A binder for this site on the YfbM family protein from Eubacteriales had to cover a surface crowded with aspartates and glutamates, broken by a few aromatic and aliphatic side chains. Carboxylates are well hydrated, so burying them costs energy that the partner has to repay. The starting point was a 66-residue minibinder that presented two helices and the loop between them. All structures and binding effects here were computed, not measured.

Target sequence: NISKITIKDKNMGMIACYQMIEDSVISELKKKDEDELFENVEELQEDGDSVLDIDKLWDGLHCLLTGVTASEPEWGNPLSEAIVGAEKFIDDEDSDYISYISSDGVQEIEKALMGFDIELALIDFQPKDFVQKGIYPNIWIHSDKTELQQELKECFLELRSFYEKAVQLKKGVIVSIY

Starting binder: MITDEERAALERKLARFNRISGYDEPDRPVDPNTKRGRAIAAMQQRRRNENRRTEAMLLRRIFAGQ

Predicted structure:
Amino acid sequence: NISKITIKDKNMGMIACYQMIEDSVISELKKKDEDELFENVEELQEDGDSVLDIDKLWDGLHCLLTGVTASEPEWGNPLSEAIVGAEKFIDDEDSDYISYISSDGVQEIEKALMGFDIELALIDFQPKDFVQKGIYPNIWIHSDKTELQQELKECFLELRSFYEKAVQLKKGVIVSIY
Amino acid sequence: MITDEERAALERKLARFNRISGYDEPDRPVDPNTKRGRAIAAMQQRRRNENRRTEAMLLRRIFAGQ
């Protein structure tokens, strides 16, 4: 039965994607209507050199960093903004999620990520807490804790490295959850 | 031919892939009548294609290494 599981396409769920971008392009995108905005964002993802995809781990990583679900972002907290962005392009909560971070905000986020004690956070990690908080997706009680810790650590390190590079390139970031 | 250690690492990667990327949850619905909906669908499809390629590569390396 493994061949049926491994061969067939699976539903993707909701994934978070991060794209480095010039501040000037963010300014131009803010002037676009929603159709043009998403069309341009999709094209930028396809050009792909400066794109990080952390799959479904965005809510778990947000909770590891901040103690709360990404559904309740802590605006102004760079550890929260690293995951959900600093400001939304679309202010409608029922709309598709897309946000941005200026290059100045990226610098603050990188500093916060460099100072974050990931090993201590992973020691304190409790899958039951994630389940109680409703952290997306429903994997936290069904998977081995040690494997979850490794996946969260790898995700953190990839995200931190992404922001380090964005600082070096003096870029802002677009965040999409889709 | 791969070593036992390399095979174990590949099998761990496949198990991680099945847990995270292969977790069967409904896609976010999109409106095919709008440019926004079609753009999101394209991003979703690109990700599904990448997932399929990753899975195929892992399976090839595991089974070809037997």

The first mutant combined p.Arg28Tyr and p.Arg36Lys. The binder's loop residue Arg28 had formed a salt bridge with target Asp96, while Arg36, in helix 2, had bridged target Glu34 and Asp96 and touched Asp35, Phe38 and Ser95. The edits made predicted binding much weaker than that of the incumbent, the best design so far. No reliable complex emerged. Losing the charge at position 28 may have mattered, but the edits could not be separated.

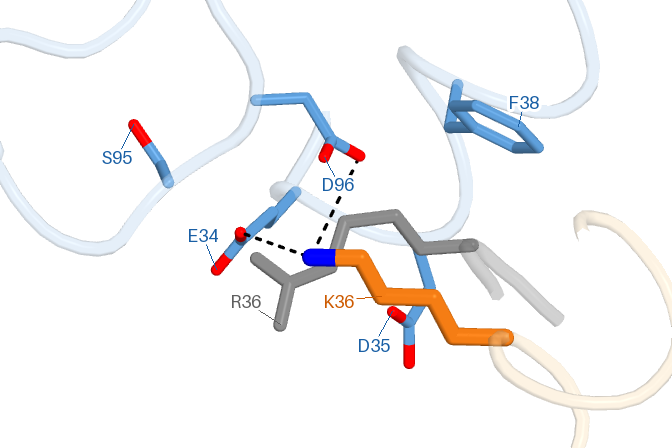
Binder edit p.Arg36Lys near target Glu34, Asp35, Phe38 and Asp96, with the old side chain gray, the new one orange and target residues blue. The close-ups each come from a single predicted structure, whose polar contacts are dashed; the description keeps to bonds found in a majority of the models.

Next came p.Arg36Leu with p.Ala39Tyr, replacing the same arginine and a helix 2 alanine that had rested against target Phe38. The pair greatly weakened predicted binding, and the binder could not be placed with confidence. Leucine cannot pair with carboxylates, and tyrosine may have been too large for the alanine's space.

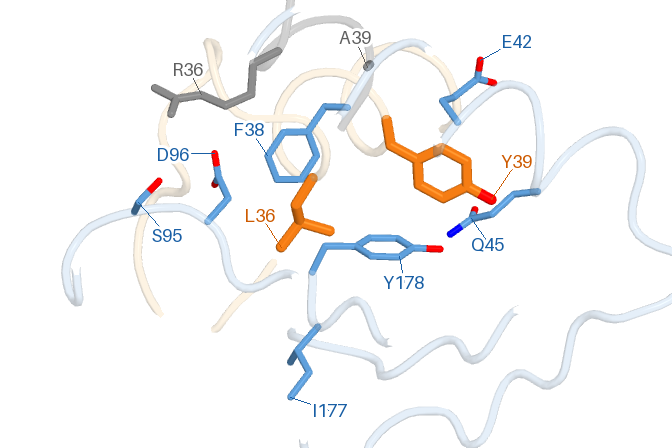
Edits p.Arg36Leu and p.Ala39Tyr laid onto the earlier pose, near target Phe38, Glu42 and Asp96.

Another mutant carried p.Tyr23Leu and p.Met43Phe. In the binder's loop, Tyr23 had lain against target Lys56, Pro137, Asn138 and Ile139, hydrogen bonding to the Asn138 backbone; Met43, in helix 2, had touched target Glu42, Gln45 and Tyr178. The result was a predicted loss of affinity. Leu23 gave up Asn138, and Phe43 kept only Tyr178, so the missing hydroxyl, the stiffer ring or both could have been responsible.

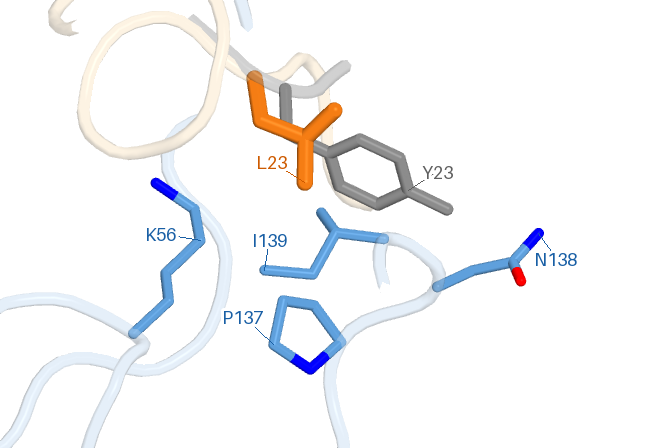
Edit p.Tyr23Leu beside target Lys56, Pro137, Asn138 and Ile139.

The edits p.Ile20Ala and p.Asp27Glu altered helix 1 and the loop. Binder Ile20 had nestled among target Asp55, Leu57 and Glu151, with a backbone hydrogen bond to Lys56, and Asp27 had touched target Asn11 and bonded to the Met12 backbone. Relative to the incumbent, the modelled interaction was weaker. The pose was uncertain, though trimming the isoleucine plausibly removed useful nonpolar surface.

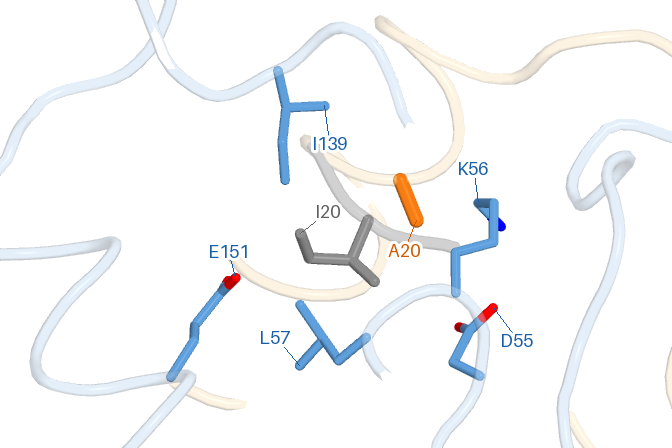
Edit p.Ile20Ala near target Asp55, Lys56, Leu57 and Glu151.

Farther along helix 2 came p.Glu55Arg and p.Leu59Asn. Binder Glu55 had only grazed target Ile7, and Leu59 had no lasting partner. Predicted binding stayed about level, and the edits were not kept. Neither new side chain engaged the target, which probably explained why even a charge reversal counted for so little.

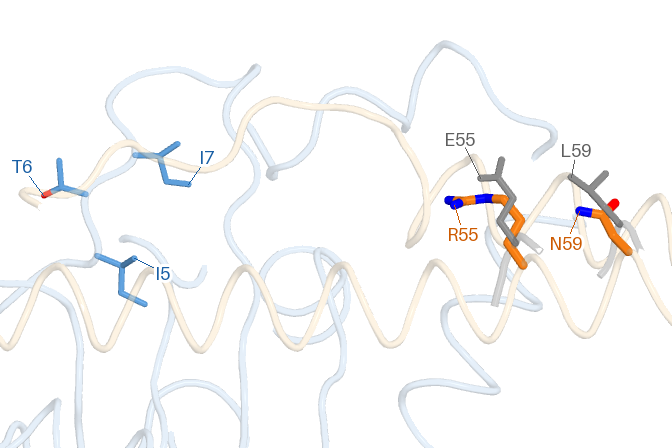
Edits p.Glu55Arg and p.Leu59Asn with target Ile5, Thr6 and Ile7.

The single edit p.Lys35Phe replaced a helix 2 lysine that had lain against target Asp35 and Glu39. Following it, predicted binding was reduced. Phenylalanine touched the same residues, so the likely cost was electrostatic: a neutral ring now sat where a positive charge had faced acids.

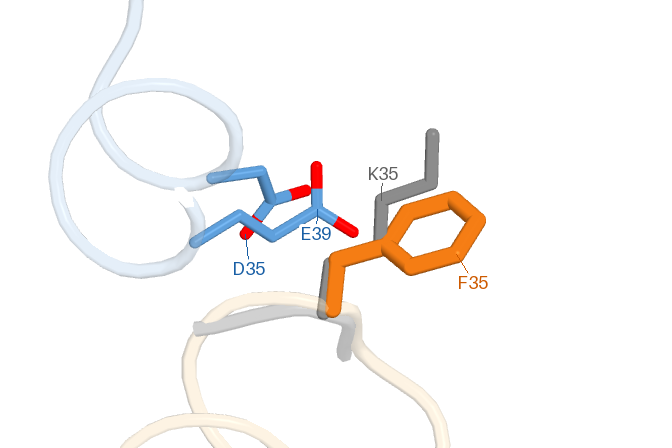
Edit p.Lys35Phe beside target Asp35 and Glu39.

In p.Arg47His, the outgoing helix 2 arginine had touched target Met12 and Ile15 and formed salt bridges with Asp53 and Asp55. The edit made predicted binding stronger, and this mutant became the incumbent. His47 kept Met12 and Ile15, rested against Asp55 and hydrogen bonded to Asp53. A compact polar ring may have suited this partly nonpolar spot, satisfying an aspartate at a lower cost in desolvation and flexibility.

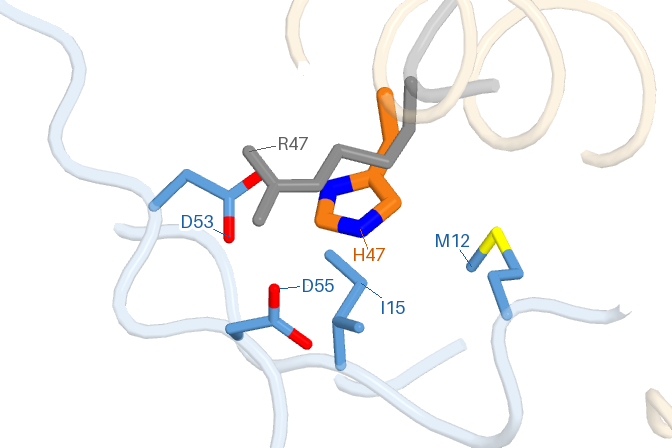
Edit p.Arg47His among target Met12, Ile15, Asp53 and Asp55.

Onto that background went p.Ser21Tyr and p.Met43His. Binder Ser21, in helix 1, had hydrogen bonded to target Asp55, and Met43 had spanned target Glu42, Gln45 and Tyr178. The pair sharply weakened computed binding. Tyr21 merely touched Asp55, while His43 met target Cys17 and Tyr178 and bonded to Gln45. Binder Ile20 lost its hold on target Asp55 and Lys56, suggesting that the bulky tyrosine had displaced its neighbour, although the histidine may have contributed.

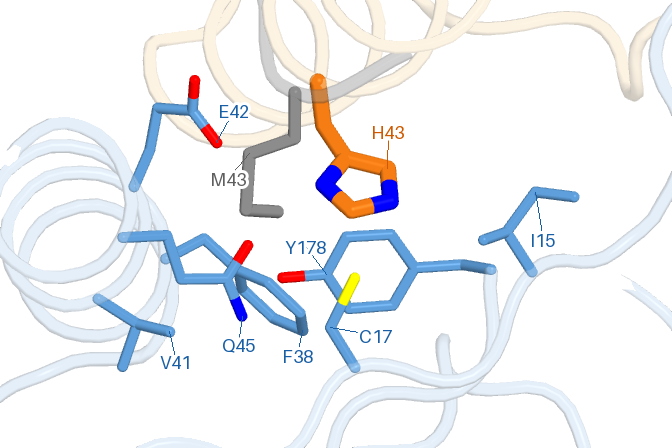
Edit p.Met43His near target Cys17, Glu42, Gln45 and Tyr178.

The edits p.Arg19Lys and p.Ile20Glu changed adjacent helix 1 residues. Arg19 had bridged target Glu147 and Glu151 and bonded to Ser143, while Ile20 had sat against target Asp55, Leu57 and Glu151. The mutant showed a predicted affinity loss. The binder shifted, and neither new residue held a persistent contact. A glutamate between target acids was probably repelled, though the lysine's share was unknown.

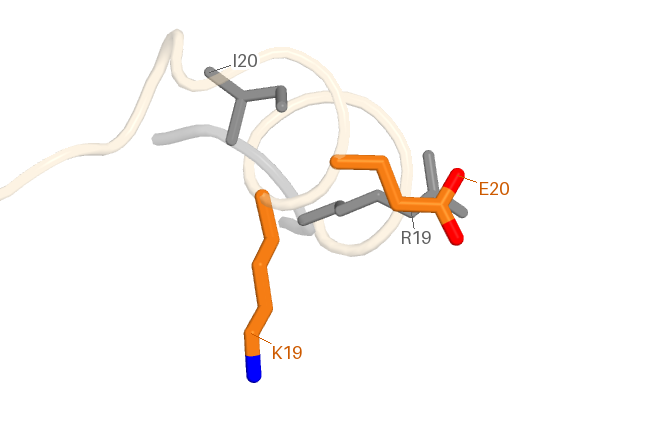
Edits p.Ile20Glu and p.Arg19Lys, with the old binder laid onto the new pose.

Then p.Asp27Glu was paired with p.Ala39Phe. Binder Asp27 had touched target Asn11 and bonded to the backbone of Met12 and Gly13; Ala39 had fitted against target Phe38 and Glu42. Compared with the incumbent, the predicted interaction was far weaker, with no trustworthy pose. Crowding by the phenyl ring was plausible, as was a loop disturbed by the longer acid.

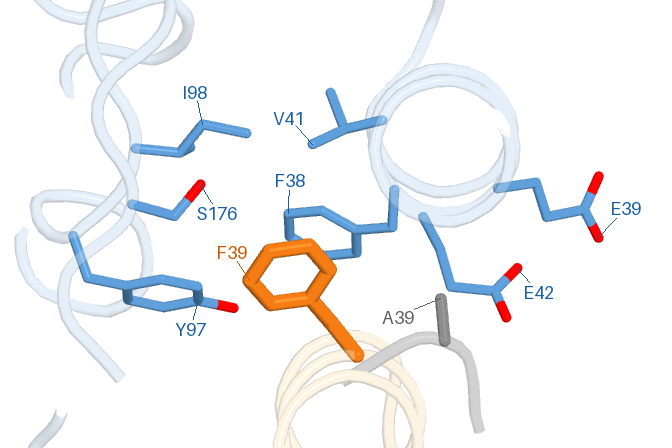
Edit p.Ala39Phe near target Phe38, Glu39, Val41 and Glu42.

With p.Ser21Trp and p.Ala39Asn, the binder exchanged the serine bonded to target Asp55 and the alanine facing target Phe38 and Glu42. Predicted binding dropped steeply, and the complex could not be modelled convincingly. Both side chains had grown, so either might have held its helix away from the target.

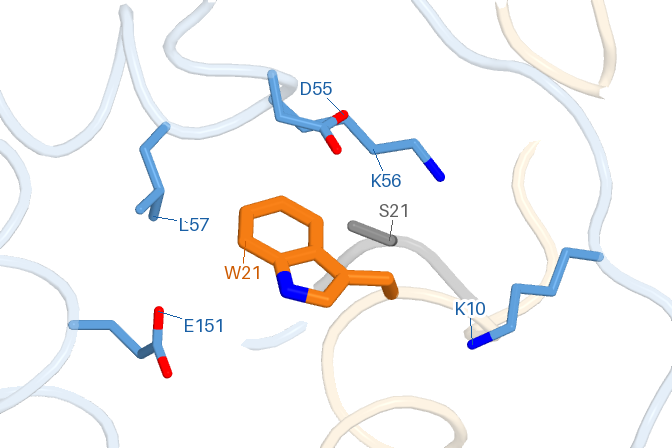
Edit p.Ser21Trp near target Asp55, Lys56 and Leu57.

The charge reversals p.Glu11Lys and p.Glu50Lys fell in helices 1 and 2. Neither glutamate had a steady partner in the incumbent, although Glu50 had lain close to target Asp53 in the starting design. Following these edits, predicted binding was enhanced, and both were carried forward. Lys50 reached Asp53, whereas Lys11 made no lasting contact. Local charge complementarity and a more positive binder overall could each have helped.

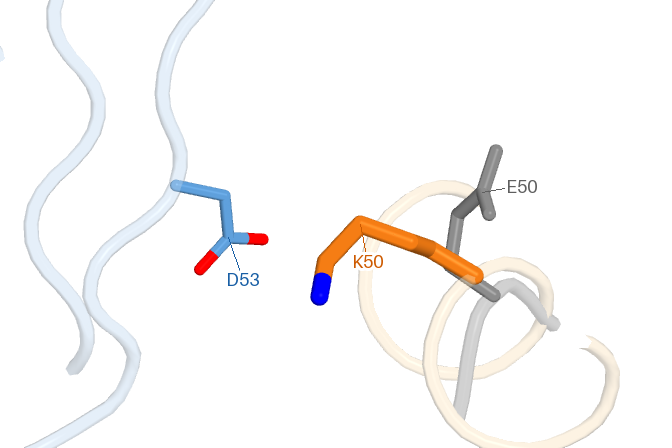
Edit p.Glu50Lys beside target Asp53.

The edits p.His47Arg and p.Lys50Glu restored two starting residues. Binder His47 had touched target Ile15 and Asp55 and bonded to Asp53, which Lys50 had also touched. The reversion made predicted binding much weaker. Arg47 regained its salt bridges to Asp53 and Asp55, but Glu50 found no partner. Since binder Lys11 remained, it apparently could not sustain the earlier gains alone, and the salt bridges did not rescue the mutant.

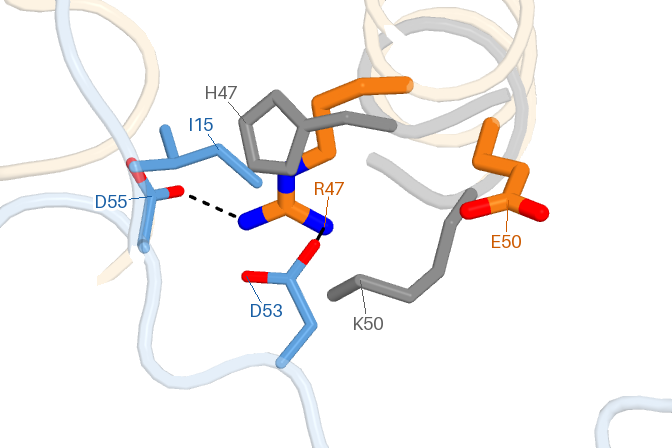
Edits p.His47Arg and p.Lys50Glu near target Ile15, Asp53 and Asp55.

On its own, p.Arg36Gln removed the binder arginine that had bridged target Glu34 and Asp96 and lain against Asp35 and Phe38. It severely weakened predicted binding and left no dependable pose. Glutamine is polar but neutral, so this isolated edit suggested that the acidic cluster needed a positive charge.

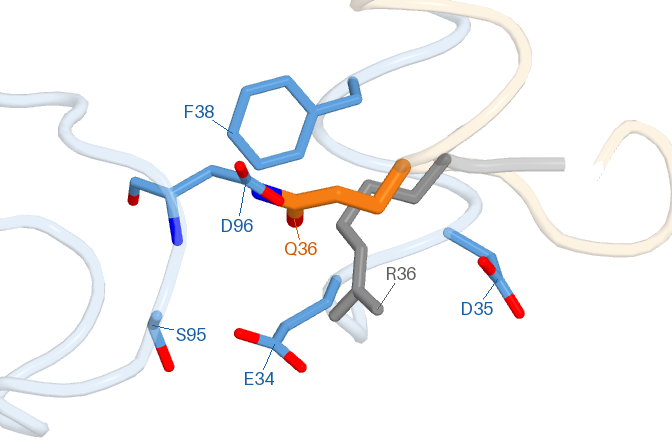
Edit p.Arg36Gln laid onto the earlier pose, near target Glu34, Asp35, Phe38 and Asp96.

Another mutant joined p.Arg16Ile to p.Arg36Lys. In helix 1, Arg16 had touched target Glu147 and Gln150 and bridged Glu151 and Glu154; Arg36 had still been paired with target Glu34 and Asp96. This gave a predicted gain in affinity and a new incumbent. Lys36 preserved those salt bridges, Ile16 lay against Glu147 and Glu151, and binder Arg12 picked up a salt bridge to Glu147. Neither edit could be credited alone, but lysine was evidently tolerated, which cast suspicion on p.Arg28Tyr in the first mutant.

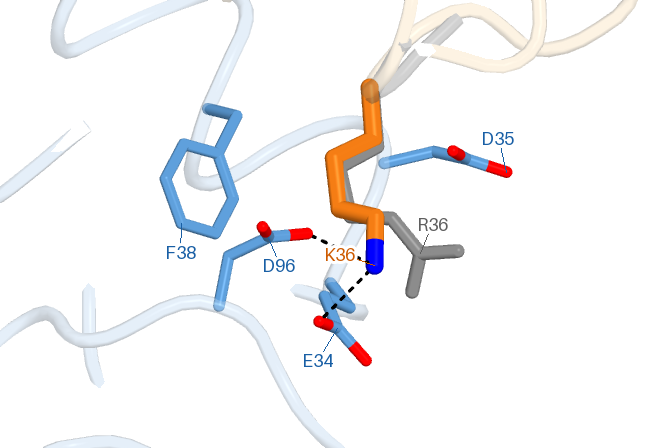
Edit p.Arg36Lys among target Glu34, Asp35, Phe38 and Asp96.

The edit p.Ala42Val enlarged a helix 2 residue that had touched target Glu42. Against the incumbent, the predicted interaction was neither clearly stronger nor weaker, so alanine stayed. Valine kept the same partner, and binder Ile40 gained contact with target Tyr178. There seemed to be room for the extra methyl groups but little reward.

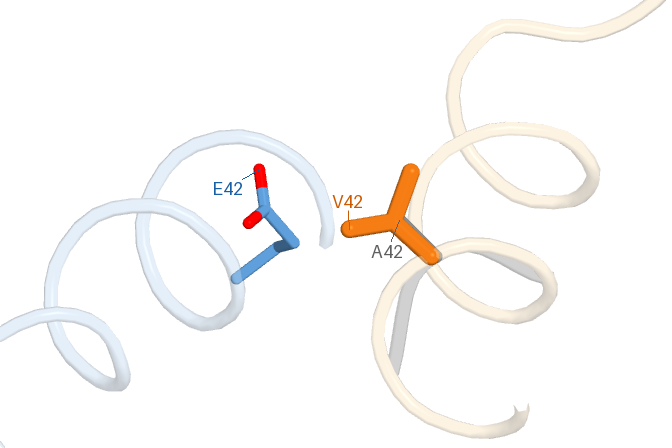
Edit p.Ala42Val beside target Glu42.

In the mutant with p.Ile16Arg and p.Met43Lys, the outgoing isoleucine had touched target Glu147 and Glu151, and the methionine target Glu42, Gln45 and Tyr178. Predicted binding fell sharply. Arg16 bridged Glu147, Glu151 and Glu154, while Lys43 reached target Ile15, Cys17 and Tyr178, hydrogen bonding to Ser176 and the Ile15 backbone. Partly burying its charge without an acidic partner may have been costly, although the reversion at position 16 could also have hurt.

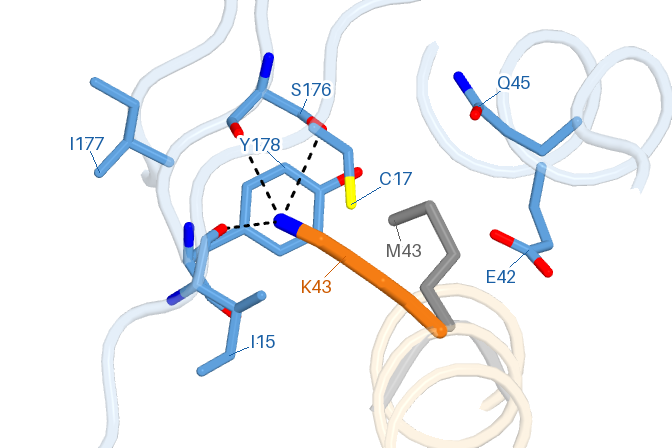
Edit p.Met43Lys near target Ile15, Cys17, Ser176 and Tyr178.

The edits p.Pro26Asp and p.His47Leu replaced a loop proline whose backbone had bonded to that of target Gly13, and the histidine that had bonded to target Asp53 beside Ile15 and Asp55. Following them, predicted binding was greatly reduced, and the binder's placement was unresolved. Aspartate may have loosened the loop and added an unwelcome charge, while leucine could offer Asp53 no hydrogen bond.

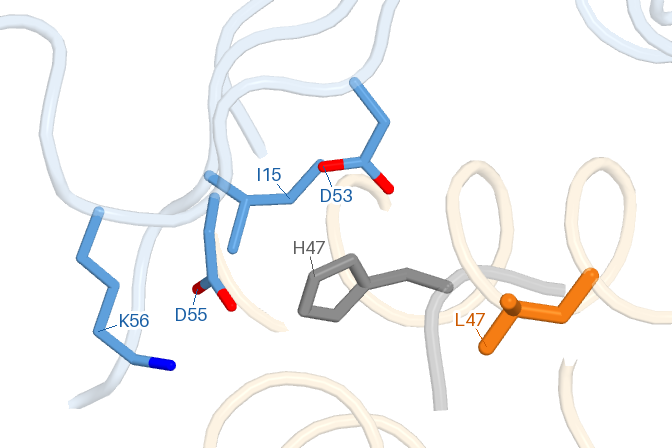
Edit p.His47Leu laid onto the earlier pose, near target Ile15, Asp53 and Asp55.

The best design overall carried p.Glu11Lys, p.Arg16Ile, p.Arg36Lys, p.Arg47His and p.Glu50Lys. It was predicted to bind far better than the start, with a confidently modelled interface.

Final binder: MITDEERAALKRKLAIFNRISGYDEPDRPVDPNTKKGRAIAAMQQRHRNKNRRTEAMLLRRIFAGQ

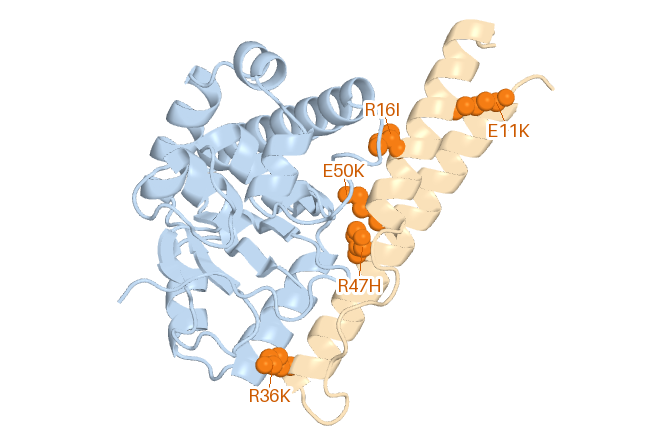
The final complex, with the target pale blue, the binder pale orange and side chains that differ from the start as orange spheres.

For this target, the predictions favored positive charge placed against particular acids: lysine or arginine at binder position 36 for target Glu34 and Asp96, and lysine at 35 near target Asp35. With less certainty, they favored arginine at 28 for target Asp96 and lysine at 50 for target Asp53. Position 47 did best with histidine, which could both lie against target Ile15 and bond to Asp53.

Between the charges, the preferred designs kept binder Ile20 against target Leu57, Tyr23 along the target's Pro137 to Ile139 loop, Met43 against target Tyr178, and small residues at 21 and 39, though all this rested on paired edits, as did the choice of isoleucine at 16. The predictions argued against neutralizing binder positions 35 or 36, setting acids opposite the target's own, enlarging the closely fitted residues, and assuming that more salt bridges would mean tighter binding.